The target is a bacterial pyridoxamine 5'-phosphate oxidase.

Target sequence: MAKLTDAIKDLILNPVKEGAWTAQLGWIATVREDGAPNIGPKRSCRIYDDATLIWNENTAGEIMKDIERGSKVAIAFANWDKLDGYRFVGTAEVHKEGKYYDEAVEWAKGKMGAPKAAIVFHIEEVYTLKSGPNAGKRID

Starting nanobody, numbered sequentially along the chain: EVQLQASGGGLVQAGGSLRLSCAASRSISNIYTMGWYRQAPGKQRELVASILYTGSTYYPDSVKGRFAISRDNAENTVYLQMNSLKPEDTAVYYCNTLTLRERQFWGQGTQVTVSS

Backbone model:
């Protein structure tokens, strides 16, 4: 099982100059029913634990529908100024109740409305997107 | 619900020192960073110290060399040692905790007043 390293956690949480913090935007890619790619940003895409990412689904749109059909999922975080990033490949599942849903509700308080679902992503493969000779290589 | 309580503020003469503490009402898991911010009347809140879970620290130039952040993981407490205080350091000081799951907790603040 692939796990998040300190370097990956720092890229996702994105501590900026002067020690401030601004979370890195996550991009979620799925496969449509017709086989074409689908991709969208999820502001709430974040670490759940060392093997798991999570995001809130407020609209329950096409990405969630693709996942419900069993689509494989890729997630990328990238930072232009650092010329660095990571791509994850794995599987995802939809939760409308239980501990993952409760975590999504708690995260949303004070930020946005309650989610329709929490999507839990299980990390299977990790790729570096750091600019240079190793760009795109699997590193798990 | 987790509440952060900052304490240790007060009135001090220029050149003096204060030590602030910030404690959580209950344990916070998966802490990524803890920090201290300040806000003077009519100004934006600004970061004055942070410490990552790895122990790495950051200070802006305005306080570097004068302020020191530390944490006691066993007591779930973060401290700010403020030395060589100046009237410009007068502000309400707030502690903040950010978790790996991107949840933030803010303290209510403690007033620091530095007289000339």
């Amino acid at each position: 099982m692939a796990k998040l390293t300190d370097a990956i956690k720092d890229l996702i949480l994105n501590p900026v100059k002067e020690g401030a913090w601004t979370a890195q935007l996550g991009w979620i890619a799925t496969v449509r029913e017709d086989g074409a790619p689908n991709i969208g940003p999820k502001r709430s895409c974040r670490i759940y634990d060392d093997a798991t990412l999570i995001w809130n689904e407020n609209t329950a749109g096409e990405i969630m529908k693709d996942i419900e059909r069993g689509s494989k999922v890729a997630i990328a975080f990238a930072n232009w100024d650092k010329l660095d990033g990571y791509r994850f490949v794995g599987t995802a599942e939809v939760h409308k109740e239980g501990k993952y849903y409760d975590e999504a509700v708690e995260w949303a308080k004070g930020k946005m409305g309650a989610p329709k679902a929490a999507i839990v992503f299980h990390i299977e493969e990790v790729y570096t997107l750091k600019s240079g000779p190793n760009a795109g290589k699997r590193i798990d | 619900e987790v509440q952060l309580q900052a304490s240790g503020g007060g009135l001090v003469q220029a050149g003096g020192s204060l030590r602030l503490s910030c404690a959580a009402s209950r344990s916070i898991s998966n802490i990524y960073t803890m920090g201290w911010y300040r806000q003077a009347p009519g100004k934006q809140r600004e970061l004055v110290a942070s410490i990552l879970y790895t122990g790495s620290t950051y200070y802006p130039d305005s306080v570097k060399g004068r302020f020191a952040i530390s944490r006691d993981n066993a007591e779930n407490t973060v401290y700010l040692q403020m030395n060589s205080l100046k009237p410009e350091d007068t502000a309400v000081y707030y502690c903040n905790t950010l978790t790996l799951r991107e949840r933030q907790f803010w303290g209510q603040g403690t007033q620091v007043t530095v007289s000339s």

Every structure and outcome here is computed, and none comes from a binding measurement.

## Variant 1: Y58W and L100W

In the starting design, the binder's Y58 in CDR2 only grazes target E18, while L100 in CDR3 rests against target K9 and I47. The predicted effect of the two substitutions is to weaken binding.

W58 reaches target E18 and G19, and W100 keeps K9 but trades I47 for L13. The binder's R103 gains a salt bridge to target E103, but its Y53 and R101 lose hydrogen bonds to target D6 and R46, respectively. The larger rings may displace neighboring contacts, although neither can be blamed individually. The starting design remains the running best.

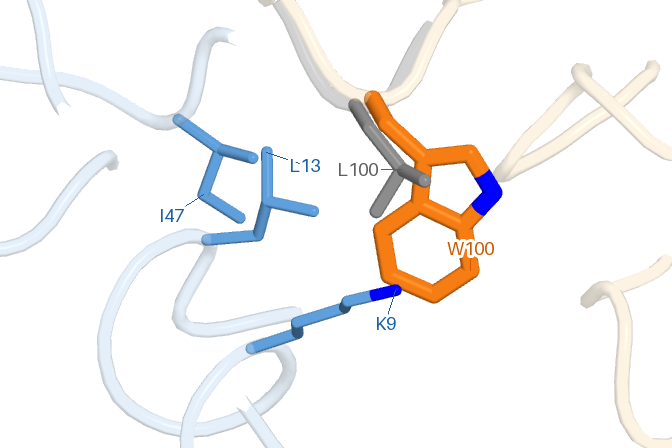
L100W is shown with target K9, L13 and I47, with the old side chain in gray, the new one in orange and target residues in blue. Dashes in these pictures mark polar contacts in a single prediction; the text goes by what most predictions agree on, which may be fewer bonds.

## Variant 2: L100E

This substitution puts a carboxylate in place of the leucine lying against target K9 and I47. Predicted binding drops sharply.

The variant has no reliable modelled placement on the target. Although glutamate could in principle pair with K9, the site probably needs a nonpolar side chain to cover I47 and the hydrocarbon stem of the lysine. L100 is retained.

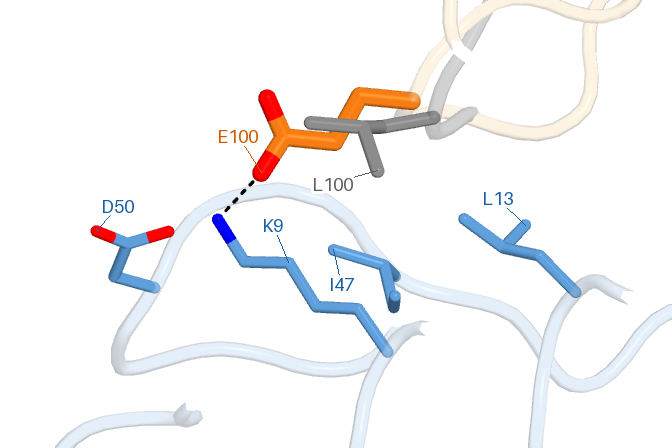
L100E is shown with target K9, L13, I47 and D50.

## Variant 3: Y32E and Y58F

The binder's Y32 in CDR1 hydrogen bonds to target D10 and leans on L13, whereas Y58 is marginal to the interface. Predicted engagement of the target wanes greatly with this pair.

No dependable complex emerges. Y32E is the likelier cause, since it removes an aromatic ring from L13 and sets a negative charge beside D10. Y58F removes only a hydroxyl, but its effect is not isolated. Neither is kept.

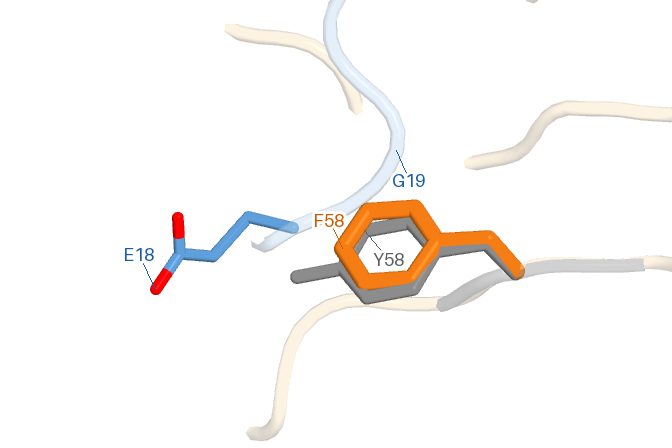
Y58F is shown with target E18 and G19, with the variant laid onto the earlier design's pose.

## Variant 4: E102G

E102 in the binder's CDR3 contacts target L13, W21 and R46, and its backbone hydrogen bonds to W107. Introducing glycine here should make binding weaker.

G102 makes only faint contact with L13 and W21. The binder's R101 also loses its backbone hydrogen bond to target R46, although framework L47 picks up target K17. Removing the side chain probably leaves space unfilled and loosens the loop, which argues for occupying this site without showing which chemistry suits it best. The running best is unchanged.

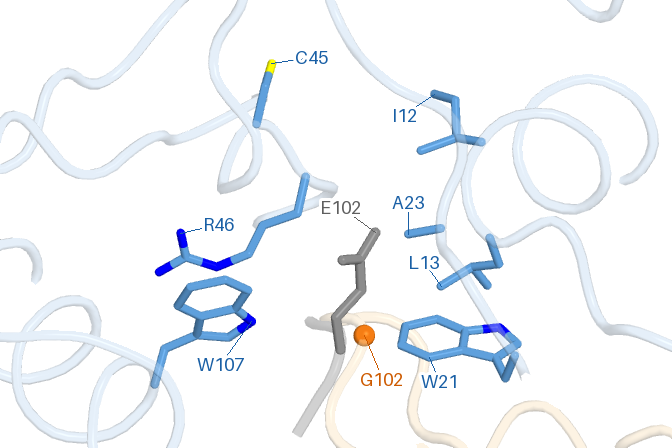
E102G is shown with target I12, L13, W21, A23, C45, R46 and W107.

## Variant 5: L98I and R103D

In CDR3, the binder's L98 sits against target W21, and R103 forms a salt bridge with target E106 while lying on W107. Modelling these substitutions suggests much poorer binding.

The binding geometry becomes uncertain. Aspartate would bring a negative charge toward the acidic target residues E103 and E106, which is a plausible cause. The branching of isoleucine close to the backbone could also disturb the loop. Both substitutions are discarded.

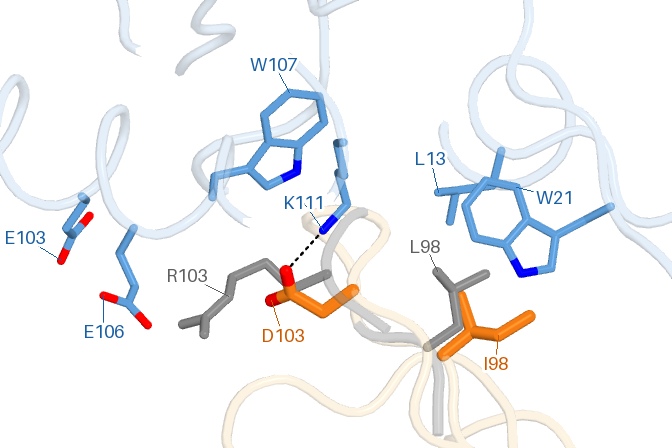
R103D and L98I are shown with target L13, W21, E103, E106, W107 and K111.

## Variant 6: S50V and Y53G

Both positions lie in the binder's CDR2, where S50 makes no lasting contact with the target and Y53 touches and hydrogen bonds to target D6. Together, the substitutions are predicted to weaken binding severely.

The variant cannot be placed with confidence. Glycine removes the side chain that meets D6 and may make CDR2 more flexible, while valine may crowd its surroundings. These possibilities are not separated, and the starting design stands.

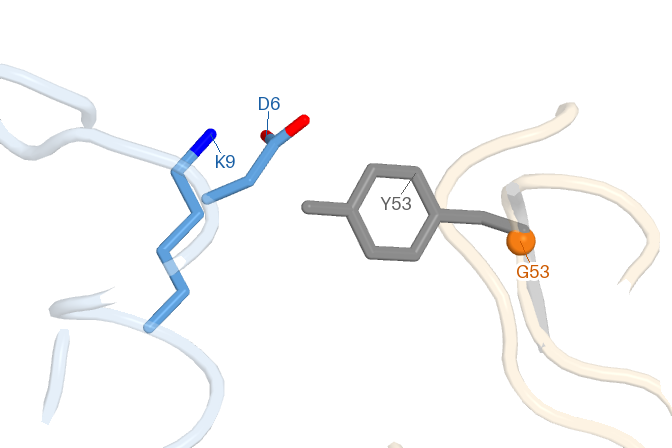
Y53G is shown with target D6 and K9, with the variant laid onto the earlier design's pose.

## Variant 7: R101L

The binder's R101 in CDR3 forms a salt bridge with target E103, lies against Y48 and hydrogen bonds to its backbone. Its own backbone bonds to target R46. With leucine here, predicted binding falls steeply.

No trustworthy pose is obtained. Leucine cannot reproduce the polar side-chain contacts, and its branched, nonpolar shape may fit this partly charged surface poorly. The result counts against leucine in this design without establishing that arginine is required. R101L is not kept.

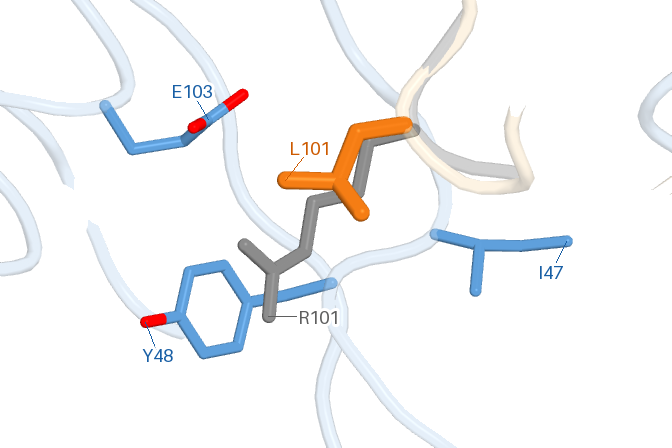
R101L is shown with target I47, Y48 and E103.

## Variant 8: Y32N and Y53H

These binder tyrosines meet the same target helix, Y32 at D10 and L13, and Y53 at D6. Computed engagement of the target declines greatly in this variant.

Its position on the target is unresolved. Both replacements can form hydrogen bonds, but they are shorter than tyrosine, and asparagine offers little nonpolar surface to L13. Hydrogen-bonding ability alone therefore seems insufficient across this pair, and neither substitution is carried forward.

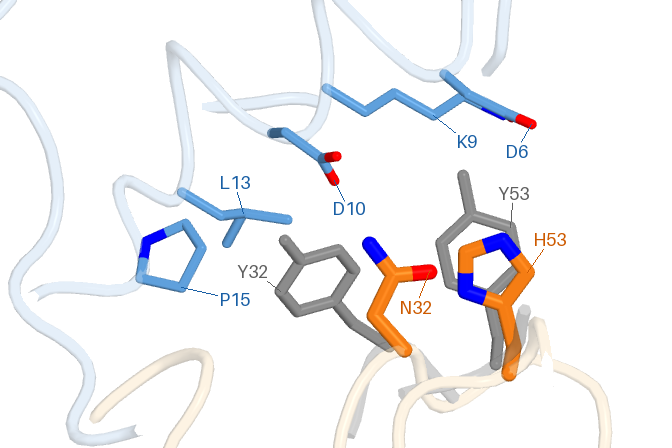
Y32N and Y53H are shown with target D6, K9, D10, L13 and P15, with the variant laid onto the earlier design's pose.

## Variant 9: Y32F and Y53I

These substitutions remove the binder hydroxyls that bond to target D10 and D6, while leaving a ring at position 32. Adding them to the binder should make binding weaker.

F32 lies against target D10, L13 and P15 without the hydrogen bond, and I53 has no persistent target contact. The binder's R103 gains a salt bridge to target E103, which does not make up the difference. The milder decline than with E32 or N32 is consistent with a useful role for the ring, although the accompanying substitutions differ. The running best stays the same.

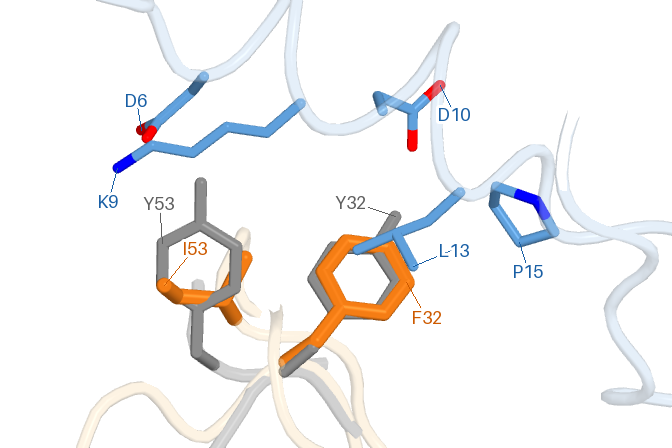
Y32F and Y53I are shown with target D6, K9, D10, L13 and P15.

## Variant 10: Y32S and R103H

This variant shortens the binder's Y32, which meets target D10 and L13, and R103, which meets target E106 and W107. The calculation points to far poorer binding.

S32 scarcely reaches L13, and the binder's L100 loses target K9, although Y53 gains it. H103 still touches E106 and W107 and hydrogen bonds to target E103, but lacks the salt bridge. Because position 103 stays engaged, loss of the ring at 32 is the more likely cause. Neither substitution is retained.

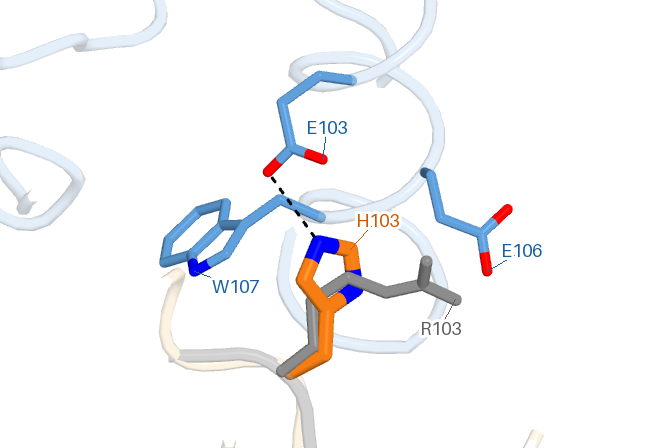
R103H is shown with target E103, E106 and W107.

## Variant 11: E102K

This substitution reverses the charge of the binder residue lying against target L13, W21 and R46. Its predicted effect is to strengthen binding.

K102 contacts target A23, C45 and R46 and hydrogen bonds to the backbones of Q24, R43 and C45. The nearby arginines might suggest a site for an acid, but backbone carbonyl oxygens accept hydrogen bonds, which lysine can donate and glutamate cannot. This match probably explains the gain.

The binder's framework also joins in, with Y37, R45 and L47 bonding to the backbones of target V16, G19 and K17, respectively. The binder's R101 loses its backbone bond to target R46, and R103 loses its salt bridge to E106. The E102K variant becomes the running best.

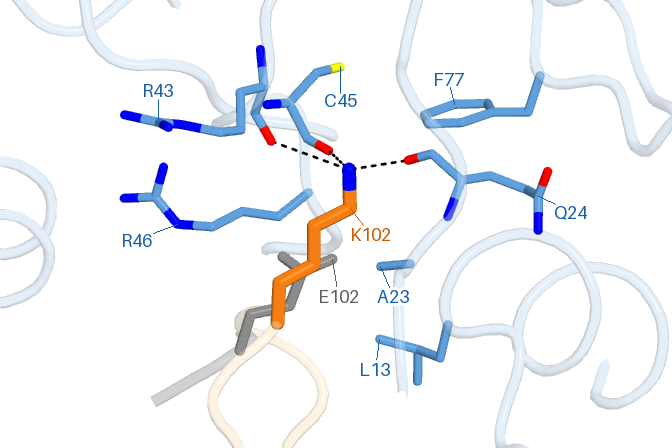
E102K is shown with target L13, A23, Q24, R43, C45, R46 and F77.

## Variant 12: K102E and R103E

In the running best, K102 bonds to the target backbone at Q24, R43 and C45, while R103 lies on target W107 near the positively charged K111. With glutamate at both positions, predicted binding goes down markedly.

No credible complex is found, and reverting position 102 presumably forfeits the lysine's hydrogen bonds. The variant also differs from the starting design only by R103E, so that substitution is enough to unsettle the original pose, perhaps through repulsion from target E103 and E106. K102 and R103 are retained.

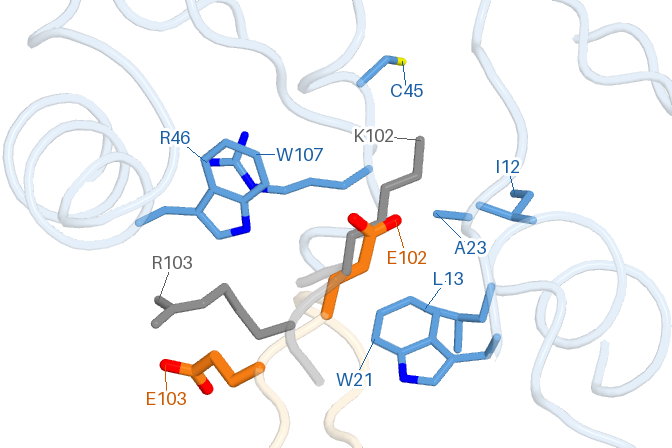
K102E and R103E are shown with target I12, L13, W21, A23, C45, R46 and W107.

## Variant 13: L98F and K102D

The binder's L98 now touches target P15 and W21, while K102 occupies the site lined by target backbone. Modelled engagement is greatly reduced by these substitutions.

The binder shifts, with F98 against target L13 and W21, and D102 forming a salt bridge with R43 and hydrogen bonds with W107 and K111. The binder's R103 regains its salt bridge to target E106, but the framework bonds to target V16, K17 and G19 disappear. The new ion pairs seem a poor exchange for the backbone bonding, although the bulkier F98 may contribute. The E102K design remains the running best.

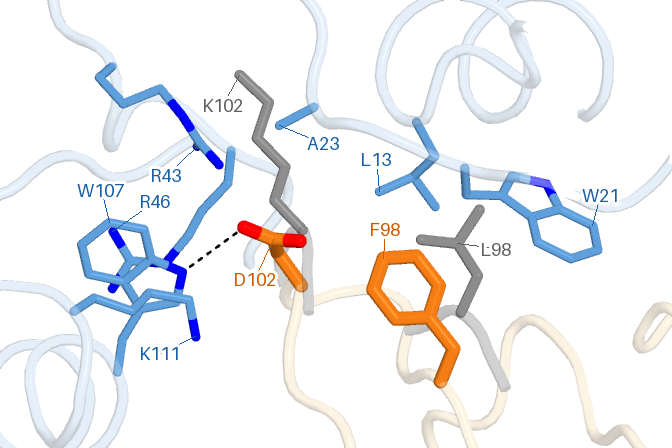
K102D and L98F are shown with target L13, W21, A23, R43, R46, W107 and K111.

## Variant 14: Y53K and R101S

The binder's Y53 currently hydrogen bonds to target D6 and K9. R101 pairs with target E103 and bonds to the backbones of I47 and Y48, but also sits near the positive charge of R46. Making both substitutions should tighten binding.

K53 has no sustained target contact, and S101 keeps only a backbone hydrogen bond to target W107. Elsewhere, the binder's T33 bonds to the backbone of target L13, and both T33 and L47 meet target P15. The binder's L98 loses target P15 and W21, and R45 loses its bond to G19.

The contacts at the substituted positions do not explain the gain. With K102 present, a small polar residue at 101 may ease repulsion from R46 and let the binder settle differently, but neither substitution is isolated. Both join E102K in the new running best.

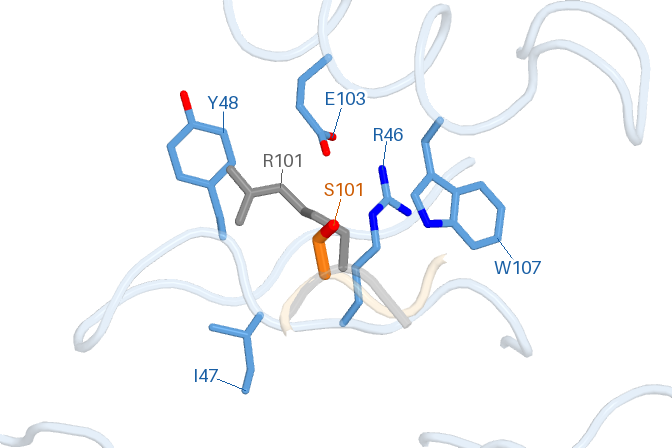
R101S is shown with target R46, I47, Y48, E103 and W107.

## Variant 15: Q104E

Q104 in the binder's CDR3 touches target T22 and hydrogen bonds to it and to the backbone of A20. Modelling the substitution suggests essentially unchanged binding.

E104 keeps T22 and adds a salt bridge to target R43. However, the A20 bond is lost, as is the bond from the binder's Y37 to target V16. The gains and losses appear to cancel, and Q104 is retained.

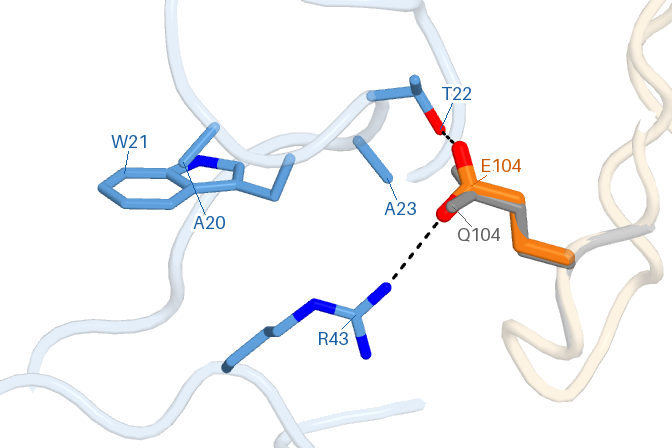
Q104E is shown with target A20, W21, T22, A23 and R43.

## Variant 16: Y58D and R103A

The binder's Y58 now just brushes target K17, and R103 rests on target W107. The pair is predicted to leave binding about as it is.

D58 forms a salt bridge with target K82, A103 keeps only slight contact with W107, and the binder's Y37 loses its bond to target V16. Arginine at 103 appears dispensable in this background, unless the new salt bridge masks its loss. Neither substitution is adopted.

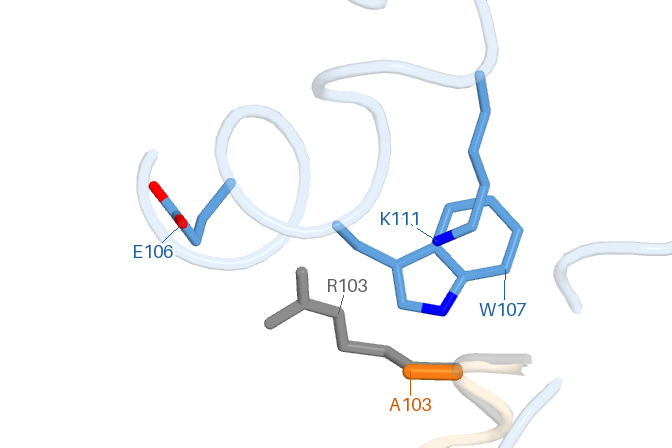
R103A is shown with target E106, W107 and K111.

## Final design

The best design overall is variant 14, which carries Y53K, R101S and E102K. It is predicted to bind far better than the starting design, and its interface is modelled with confidence.

Final sequence: EVQLQASGGGLVQAGGSLRLSCAASRSISNIYTMGWYRQAPGKQRELVASILKTGSTYYPDSVKGRFAISRDNAENTVYLQMNSLKPEDTAVYYCNTLTLSKRQFWGQGTQVTVSS

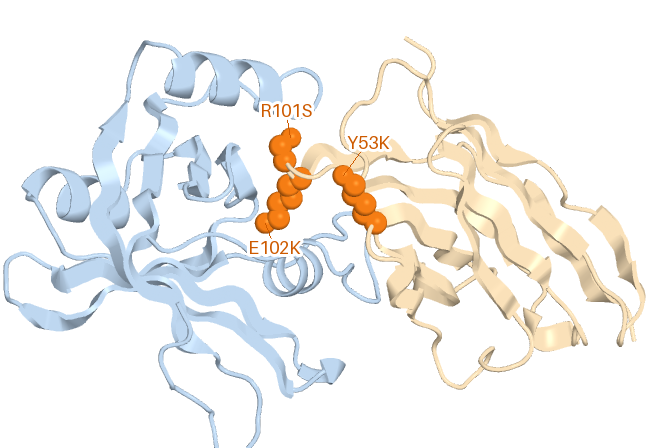
The whole final complex is shown with the target in pale blue, the binder in pale orange and the side chains that differ from the start as orange spheres.

## What the predictions favor

The clearest preference is for lysine at binder position 102, long enough to donate hydrogen bonds to the target backbone at Q24, R43 and C45. The predictions also favor tyrosine at 32, with its ring against target L13 and its hydroxyl at D10, and a moderately sized nonpolar residue such as leucine at 100, against target K9 and I47. Leucine at 98, which finally meets target L13 and A23, is replaced only in paired substitutions, so its case is less certain.

The target loop from P15 to T22 supplies the rest of much of the modelled interface, meeting the binder's T33, S50 and Q104 and framework residues Y37, L47 and W106. Serine at binder position 101 and lysine at 53 are favored as a pair alongside K102, while positions 58, 103 and 104 allow some variation.

The predictions disfavor acidic residues at binder positions 32, 100, 102 and 103, small replacements for Y32, glycine at 102 and, in the starting background, leucine at 101. An added salt bridge does not by itself improve predicted binding to this target, which appears to reward well-fitted nonpolar contacts and hydrogen bonds to its backbone.